Changes to a minibinder against a nucleotidyltransferase

Nucleotidyltransferase target sequence (possibly a single domain): MAPTATDPTATLWLVDGTPTRLVYAGRRWRVTDTPTHLEGPGWSAPLEPHEPAAGWRLQATDTAGASFVFDVYRVGDAWHVHRSYG

Starting minibinder sequence: HINLSKFSKKTRIEIRELIRDYRRFLANASSADRKGNRKRAKVDARDAAEVLVRIYRRAGIRASAEELLEAFRPYLSEEILREAMEALREALQ

Modelled complex:
């Protein structure tokens, strides 16, 4: 079951510029793939009017073993999960 | 094959950007597929399919889902190709 949260906010931990862990929807997630960059706002990312989006697509697993793909975009000085794929 | 010389500068830039996005998603899907990461491969393959349809629409070129799928076939396993076909059909509706 893909996590659904009314608060899209995520906290990412990066090692050498690449996400390795995140907190989202009240759960801790460990990144299990090689994250790839998502390009700017052209299409489905939530954006603040004054900042271009930078984003990551990554697969992550919670402590219970549930695994999902997340599209995470920077919005201001925070990260927002835009989409989850189960 | 798409001939860009007939398009305005703005349109050529847009199509080139879409082609870059398409190639990136397809490469990411192929890489994930080879690693056995089926979930990731399906997500990337669906986006590659959607972008490919947008390229053809922006260029004014008609193509069937079957014709477009041939661009994916060398790079993806049968399972991921089926996902791409579904996405092509959805995007072409």
């Amino acid at each position: 079951m893909a996590p659904t949260a009314t608060d899209p906010t995520a906290t990412l931990w990066l090692v050498d510029g690449t996400p390795t862990r995140l907190v989202y929807a009240g759960r801790r997630w460990r990144v299990t793939d090689t994250p790839t960059h998502l390009e700017g706002p052209g299409w489905s990312a939530p954006l603040e009017p004054h900042e271009p989006a930078a984003g990551w697509r990554l697969q992550a697993t919670d402590t219970a073993g549930a695994s999902f793909v997340f599209d995470v975009y920077r919005v201001g000085d925070a990260w927002h999960v835009h989409r989850s794929y189960g | 094959h798409i001939n860009l010389s007939k398009f305005s500068k703005k349109t050529r830039i847009e199509i080139r950007e879409l082609i870059r996005d398409y190639r990136r998603f397809l490469a990411n899907a192929s890489s994930a597929d080879r690693k056995g990461n089926r979930k990731r491969a399906k997500v990337d393959a669906r986006d590659a399919a959607e972008v490919l349809v947008r390229i053809y629409r922006r260029a004014g070129i008609r193509a069937s889902a079957e014709e477009l799928l041939e661009a994916f076939r060398p790079y993806l396993s049968e399972e991921i190709l089926r996902e791409a076909m579904e996405a092509l059909r959805e995007a072409l509706q």

All structures and effects on binding described here were computational predictions, and none was measured.

Design 1 introduced D21M into the starting binder, and predicted binding went up. Asp21, on the binder's first helix, had made no stable contact with the target. Met21 lay against target Trp43, a loop residue that binder Asp47 now also touched. A flexible, nonpolar side chain probably suited the indole ring better than a carboxylate did. This became the working design.

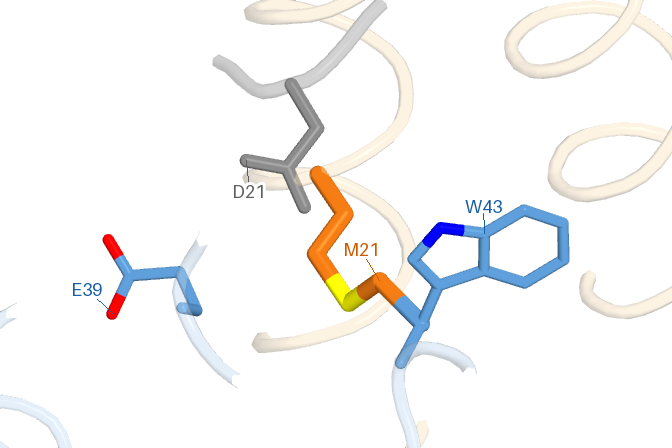
D21M beside target Glu39 and Trp43, with the old side chain in gray, the new one in orange and target residues in blue. Dashes in these pictures mark polar contacts in a single prediction; the discussion ignores those that don't recur across predictions.

In design 2, K35V+K39L+E50D shifted predicted binding favorably. On the binder's second helix, Lys39 had hydrogen-bonded to the backbone of target Ser67 and Gly86. Leu39 gave up those bonds, kept the contacts with Val69 and Gly86, and added target Gln59 and Phe68. Binder Val35 and Asp50 lost their predecessors' faint contacts with target Thr34 and Trp43, respectively, while binder Arg24 came to rest against target Glu39. Nonpolar packing by the leucine was a plausible source of the gain, but no change was isolated. All three were carried forward.

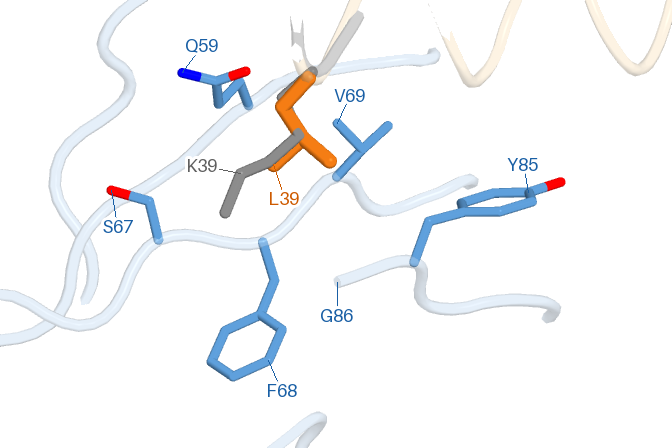
K39L with target Gln59, Ser67, Phe68, Val69, Tyr85 and Gly86.

Design 3 made the change R24Y, which seemed to help binding in the model. Arg24, on the first helix, had formed a salt bridge with target Glu39. Tyr24 instead hydrogen-bonded to the backbone of target His37 and lay against His37 and Trp43. An aromatic ring able to hydrogen-bond apparently offered more here than the ion pair. The change joined the working design.

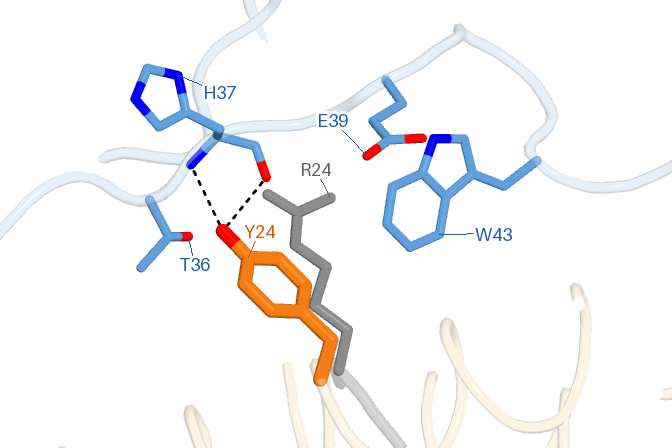
R24Y with target Thr36, His37, Glu39 and Trp43.

In design 4, R20N+Y24L+R54F was strongly detrimental to predicted binding. Binder Asn20 lost the arginine's salt bridge to target Glu39, and Leu24 kept none of the tyrosine's contacts. Phe54, on the second helix, touched target Trp43, whereas Arg54 had hydrogen-bonded to the backbone of target Ser44. The binder shifted, drawing its Phe25 and Asn28 away from target Leu38 and Thr36. The combined loss of polar anchors may have loosened it, and the changes were discarded.

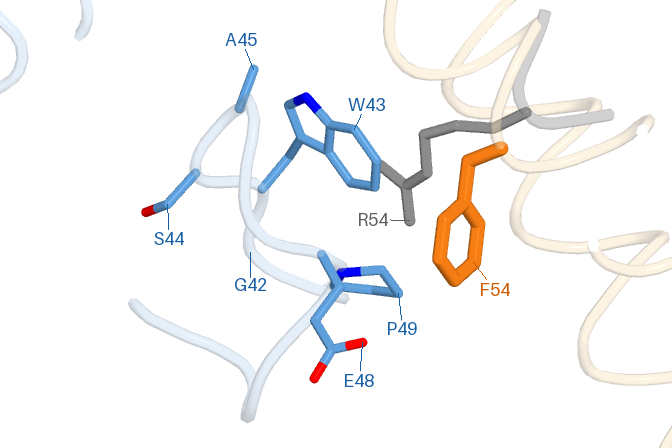
R54F with target Gly42, Trp43, Ser44, Ala45, Glu48 and Pro49.

With E17N+V43M+D47W, design 5 was expected to form a far less stable complex, and the binder could not be placed reliably. In the working design, binder Glu17 sat near the like-charged target Glu39, Val43 nestled against target Arg57, Val69 and Tyr85, and Asp47 paired with Arg57. Added bulk on the second helix and the missing ion pair probably outweighed any relief of repulsion. The changes were not kept.

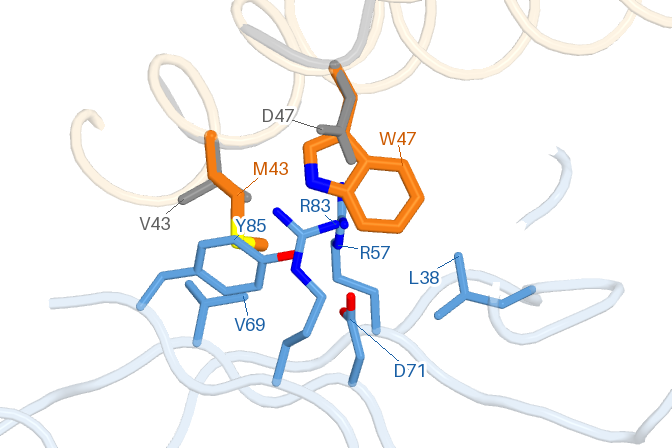
D47W and V43M, laid onto the working design's pose, with target Leu38, Arg57, Val69, Asp71, Arg83 and Tyr85.

Computationally, design 6, carrying M21V+R40E+V43R, bound far less favorably than the working design, with no dependable binding mode. Arg40, on the binder's second helix, had formed a salt bridge with target Asp33 and hydrogen bonds to Thr36 and the Arg57 backbone. Glu40 would face Asp33 with a like charge, as would binder Arg43 facing target Arg57, and Val21 might fall short of target Trp43. Any of these could have contributed, and all were dropped.

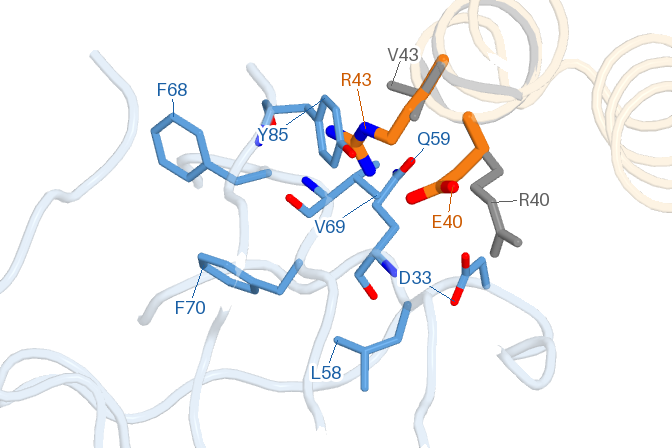
R40E and V43R, laid onto the working design's pose, with target Asp33, Leu58, Gln59, Phe68, Val69, Phe70 and Tyr85.

When N28Q was made in design 7, predicted binding fell sharply. Gln28, on the first helix, touched target Thr36 just as Asn28 had. Binder Tyr24 no longer lay against target His37, Leu39 reached target Ser67, and Asp47 gained a salt bridge to target Arg83 while nearing the like-charged Asp71. The longer amide may have nudged the helix, but the contacts did not explain so large a loss. Asn28 was retained.

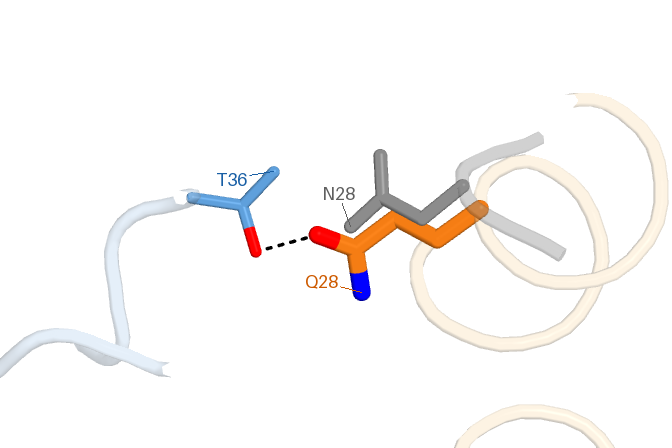
N28Q beside target Thr36.

Placed in the working design, M21E+Y24H+N28E (design 8) shifted predicted binding very unfavorably. Binder Glu21 lost target Trp43, and His24 only grazed target His37, without the tyrosine's hydrogen bond. Glu28 still touched target Thr36. Elsewhere, binder Asn37 lost its hydrogen bond to target Gln59, and Leu39 met target Ser67. The more polar first helix probably covered Trp43 poorly, although the changes were not separated. None was adopted.

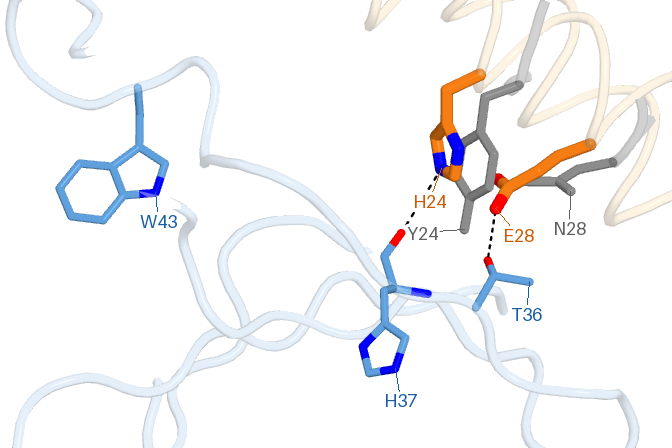
Y24H and N28E with target Thr36, His37 and Trp43.

Design 9 carried D44S, which appeared to hurt modelled binding severely and left the binder's position uncertain. Asp44, on the second helix, had formed a salt bridge with target Arg57, which a short, neutral serine could not replace. The result suggested that binder Asp47 alone was not a sufficient partner for that arginine. Asp44 stayed.

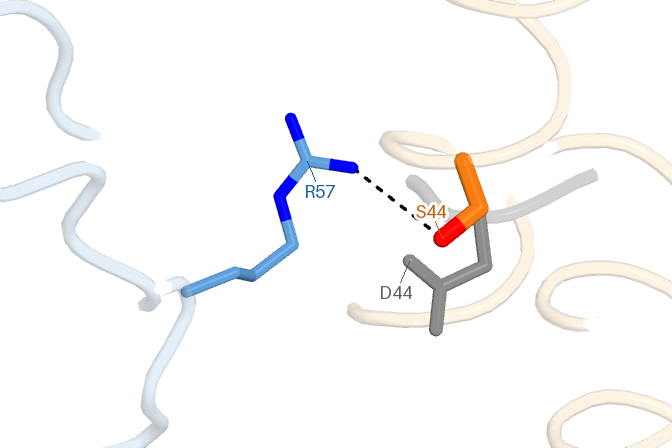
D44S beside target Arg57.

For design 10, V43D was highly detrimental to computed binding, and no credible complex emerged. Binder Val43 had rested against the target's strands at Arg57, Val69 and Tyr85. Burying a carboxylate in this largely nonpolar spot probably cost more than the nearby arginine could repay. The change was rejected.

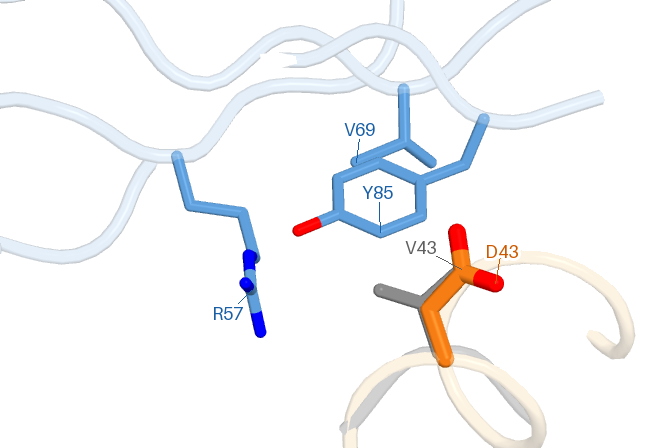
V43D, laid onto the working design's pose, with target Arg57, Val69 and Tyr85.

Once the binder acquired L39Y in design 11, the complex was predicted to be much less stable, and its arrangement could not be settled. Leu39 had fitted against target Phe68, Val69 and Gly86. A broad, rigid ring may have been too large for a site that had accepted leucine and the flexible lysine. Leu39 was kept.

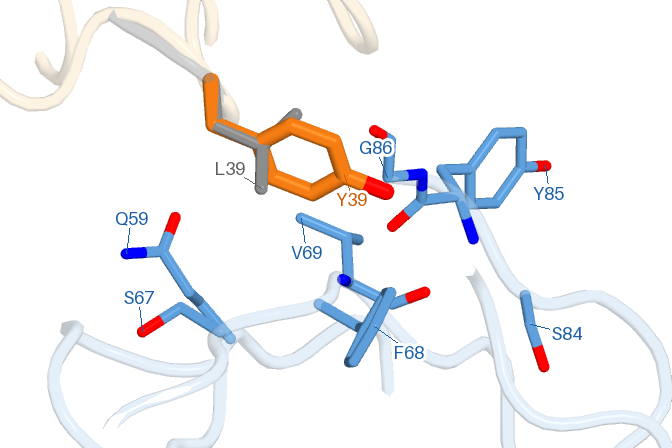
L39Y, laid onto the working design's pose, with target Gln59, Ser67, Phe68, Val69, Ser84, Tyr85 and Gly86.

In the calculations, design 12, bearing V43W, bound much worse than the working design. The new tryptophan kept the valine's partners and also reached target Arg83, and binder Leu39 and Arg40 gained contacts nearby. On the first helix, however, Tyr24 no longer lay against target His37 and Trp43, and Asn28 left target Thr36. The large ring may have levered that helix away from the target. It was not carried forward.

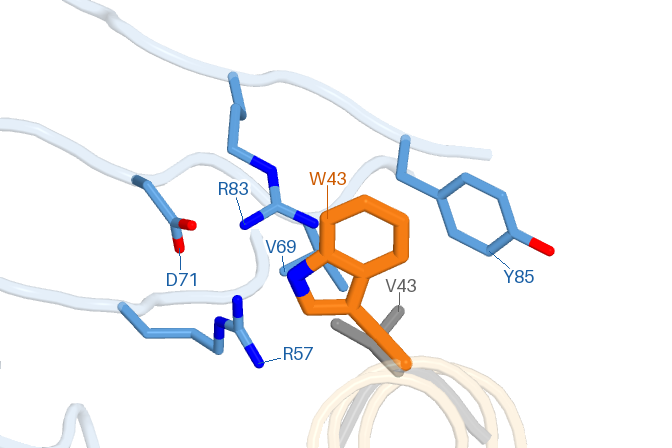
V43W with target Arg57, Val69, Asp71, Arg83 and Tyr85.

With E14Q in design 13, predicted binding stayed about the same. Glu14, on the first helix, had only brushed target Pro46, and Gln14 made no lasting contact. Binder Tyr24 slipped off target Trp43, and Asp47 approached target Asp71 and Arg83 as in design 7. The charge at this peripheral position seemed to matter little, and the working design was unchanged.

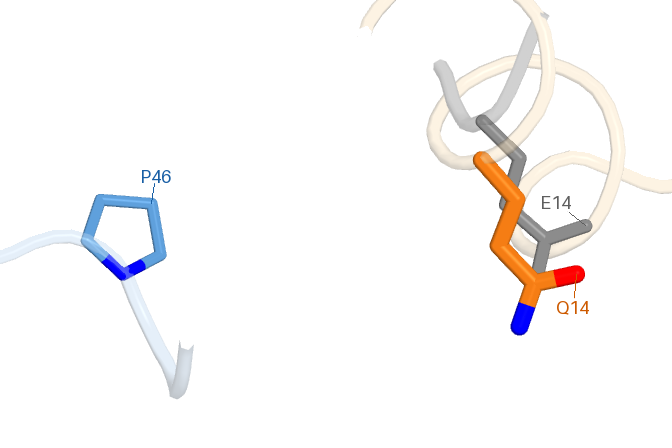
E14Q beside target Pro46.

In design 14, F25L left predicted binding roughly where it was. Phe25, on the first helix, had lain against target Leu38 and Trp43, whereas Leu25 made only a glancing contact with target Arg57. Binder Leu39 gained target Ser67, and Tyr24 lost its packing against target His37. Despite its contacts, the phenyl ring appeared dispensable. With no gain, Phe25 remained.

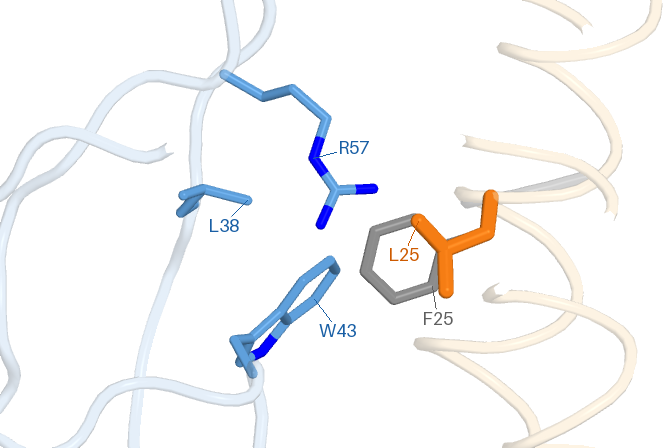
F25L with target Leu38, Trp43 and Arg57.

Design 15 combined M21I+V43L+D44E, which seemed to weaken modelled binding greatly. Binder Leu43 kept the valine's partners, and Glu44 kept the salt bridge to target Arg57 while adding a hydrogen bond to Thr36. Despite a few other new contacts, binder Ile21 and Tyr24 both lost target Trp43, Asn28 lost Thr36, and Leu39 lost Phe68. These conservative changes may together have disturbed a close fit, and they were set aside.

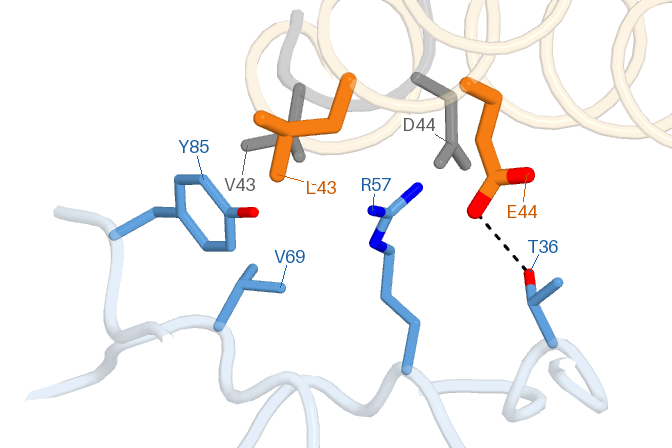
V43L and D44E with target Thr36, Arg57, Val69 and Tyr85.

In design 16, R20N+V43K+D47T was very damaging to predicted binding, and no reliable placement was found. The changes removed the salt bridges from binder Arg20 to target Glu39 and from binder Asp47 to target Arg57. Lys43 would also bring a positive charge beside Arg57. Poorer charge complementarity was a likely cause, though no single change could be blamed. None was retained.

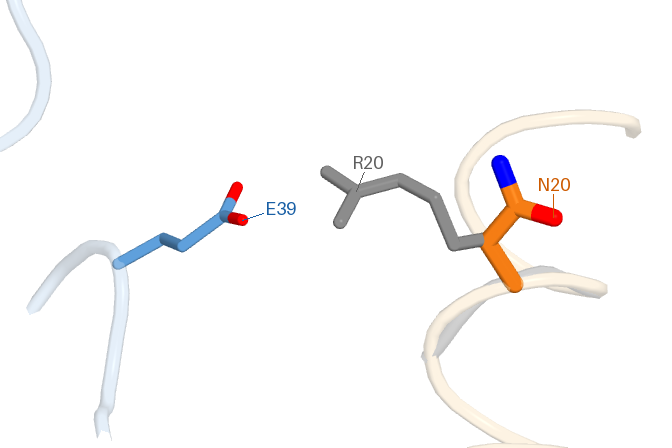
R20N, laid onto the working design's pose, beside target Glu39.

Given L39Q, design 17 was expected to form a far less stable complex, and its binding mode was unresolved. Glutamine probably offered neither leucine's nonpolar surface for target Phe68 and Val69 nor the reach and charge with which the original lysine had engaged the target backbone. The change was discarded.

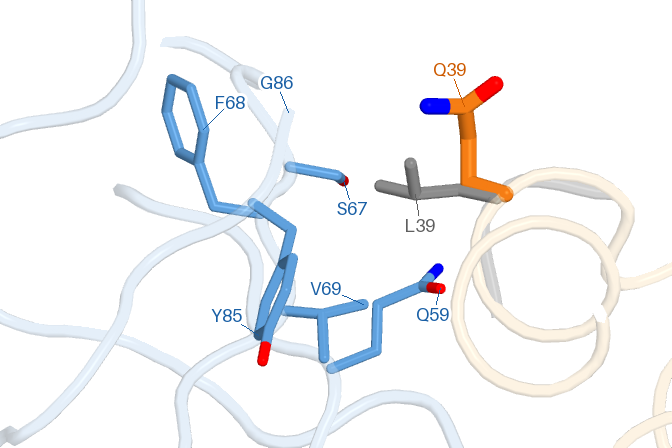
L39Q, laid onto the working design's pose, with target Gln59, Ser67, Phe68, Val69, Tyr85 and Gly86.

The best design overall was design 3, carrying D21M+R24Y+K35V+K39L+E50D. It was predicted to bind far better than the starting binder, through a confidently modelled interface.

Final minibinder sequence: HINLSKFSKKTRIEIRELIRMYRYFLANASSADRVGNRLRAKVDARDAADVLVRIYRRAGIRASAEELLEAFRPYLSEEILREAMEALREALQ

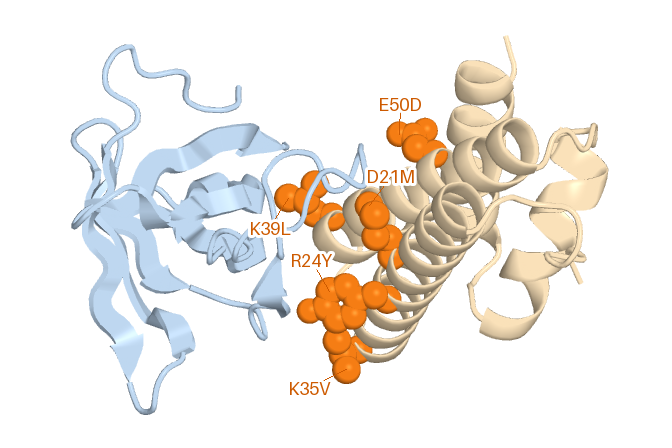
The whole final complex, with the target in pale blue, the binder in pale orange and side chains that differ from the start as orange spheres.

Against this target, the predictions favored a second helix fitted closely to the strands around target Arg57, Val69 and Tyr85. They favored a small nonpolar valine at binder position 43, a medium aliphatic leucine at 39, and an acidic Asp44 to pair with Arg57. Binder Asp47 (to target Arg57), Arg40 (to Asp33 and Thr36), Arg20 (to Glu39) and Arg54 (to Ser44) supplied further polar contacts, although these were changed only in combinations. On the first helix, the predictions favored a flexible nonpolar Met21 and an aromatic, hydrogen-bonding Tyr24 covering target Trp43 and His37, with the short Asn28 beside target Thr36. Binder positions 14 and 25 tolerated the changes tried. The predictions argued against charge or added bulk at binder position 43, tyrosine or glutamine at 39, loss of the acid at 44, and a longer side chain at 28.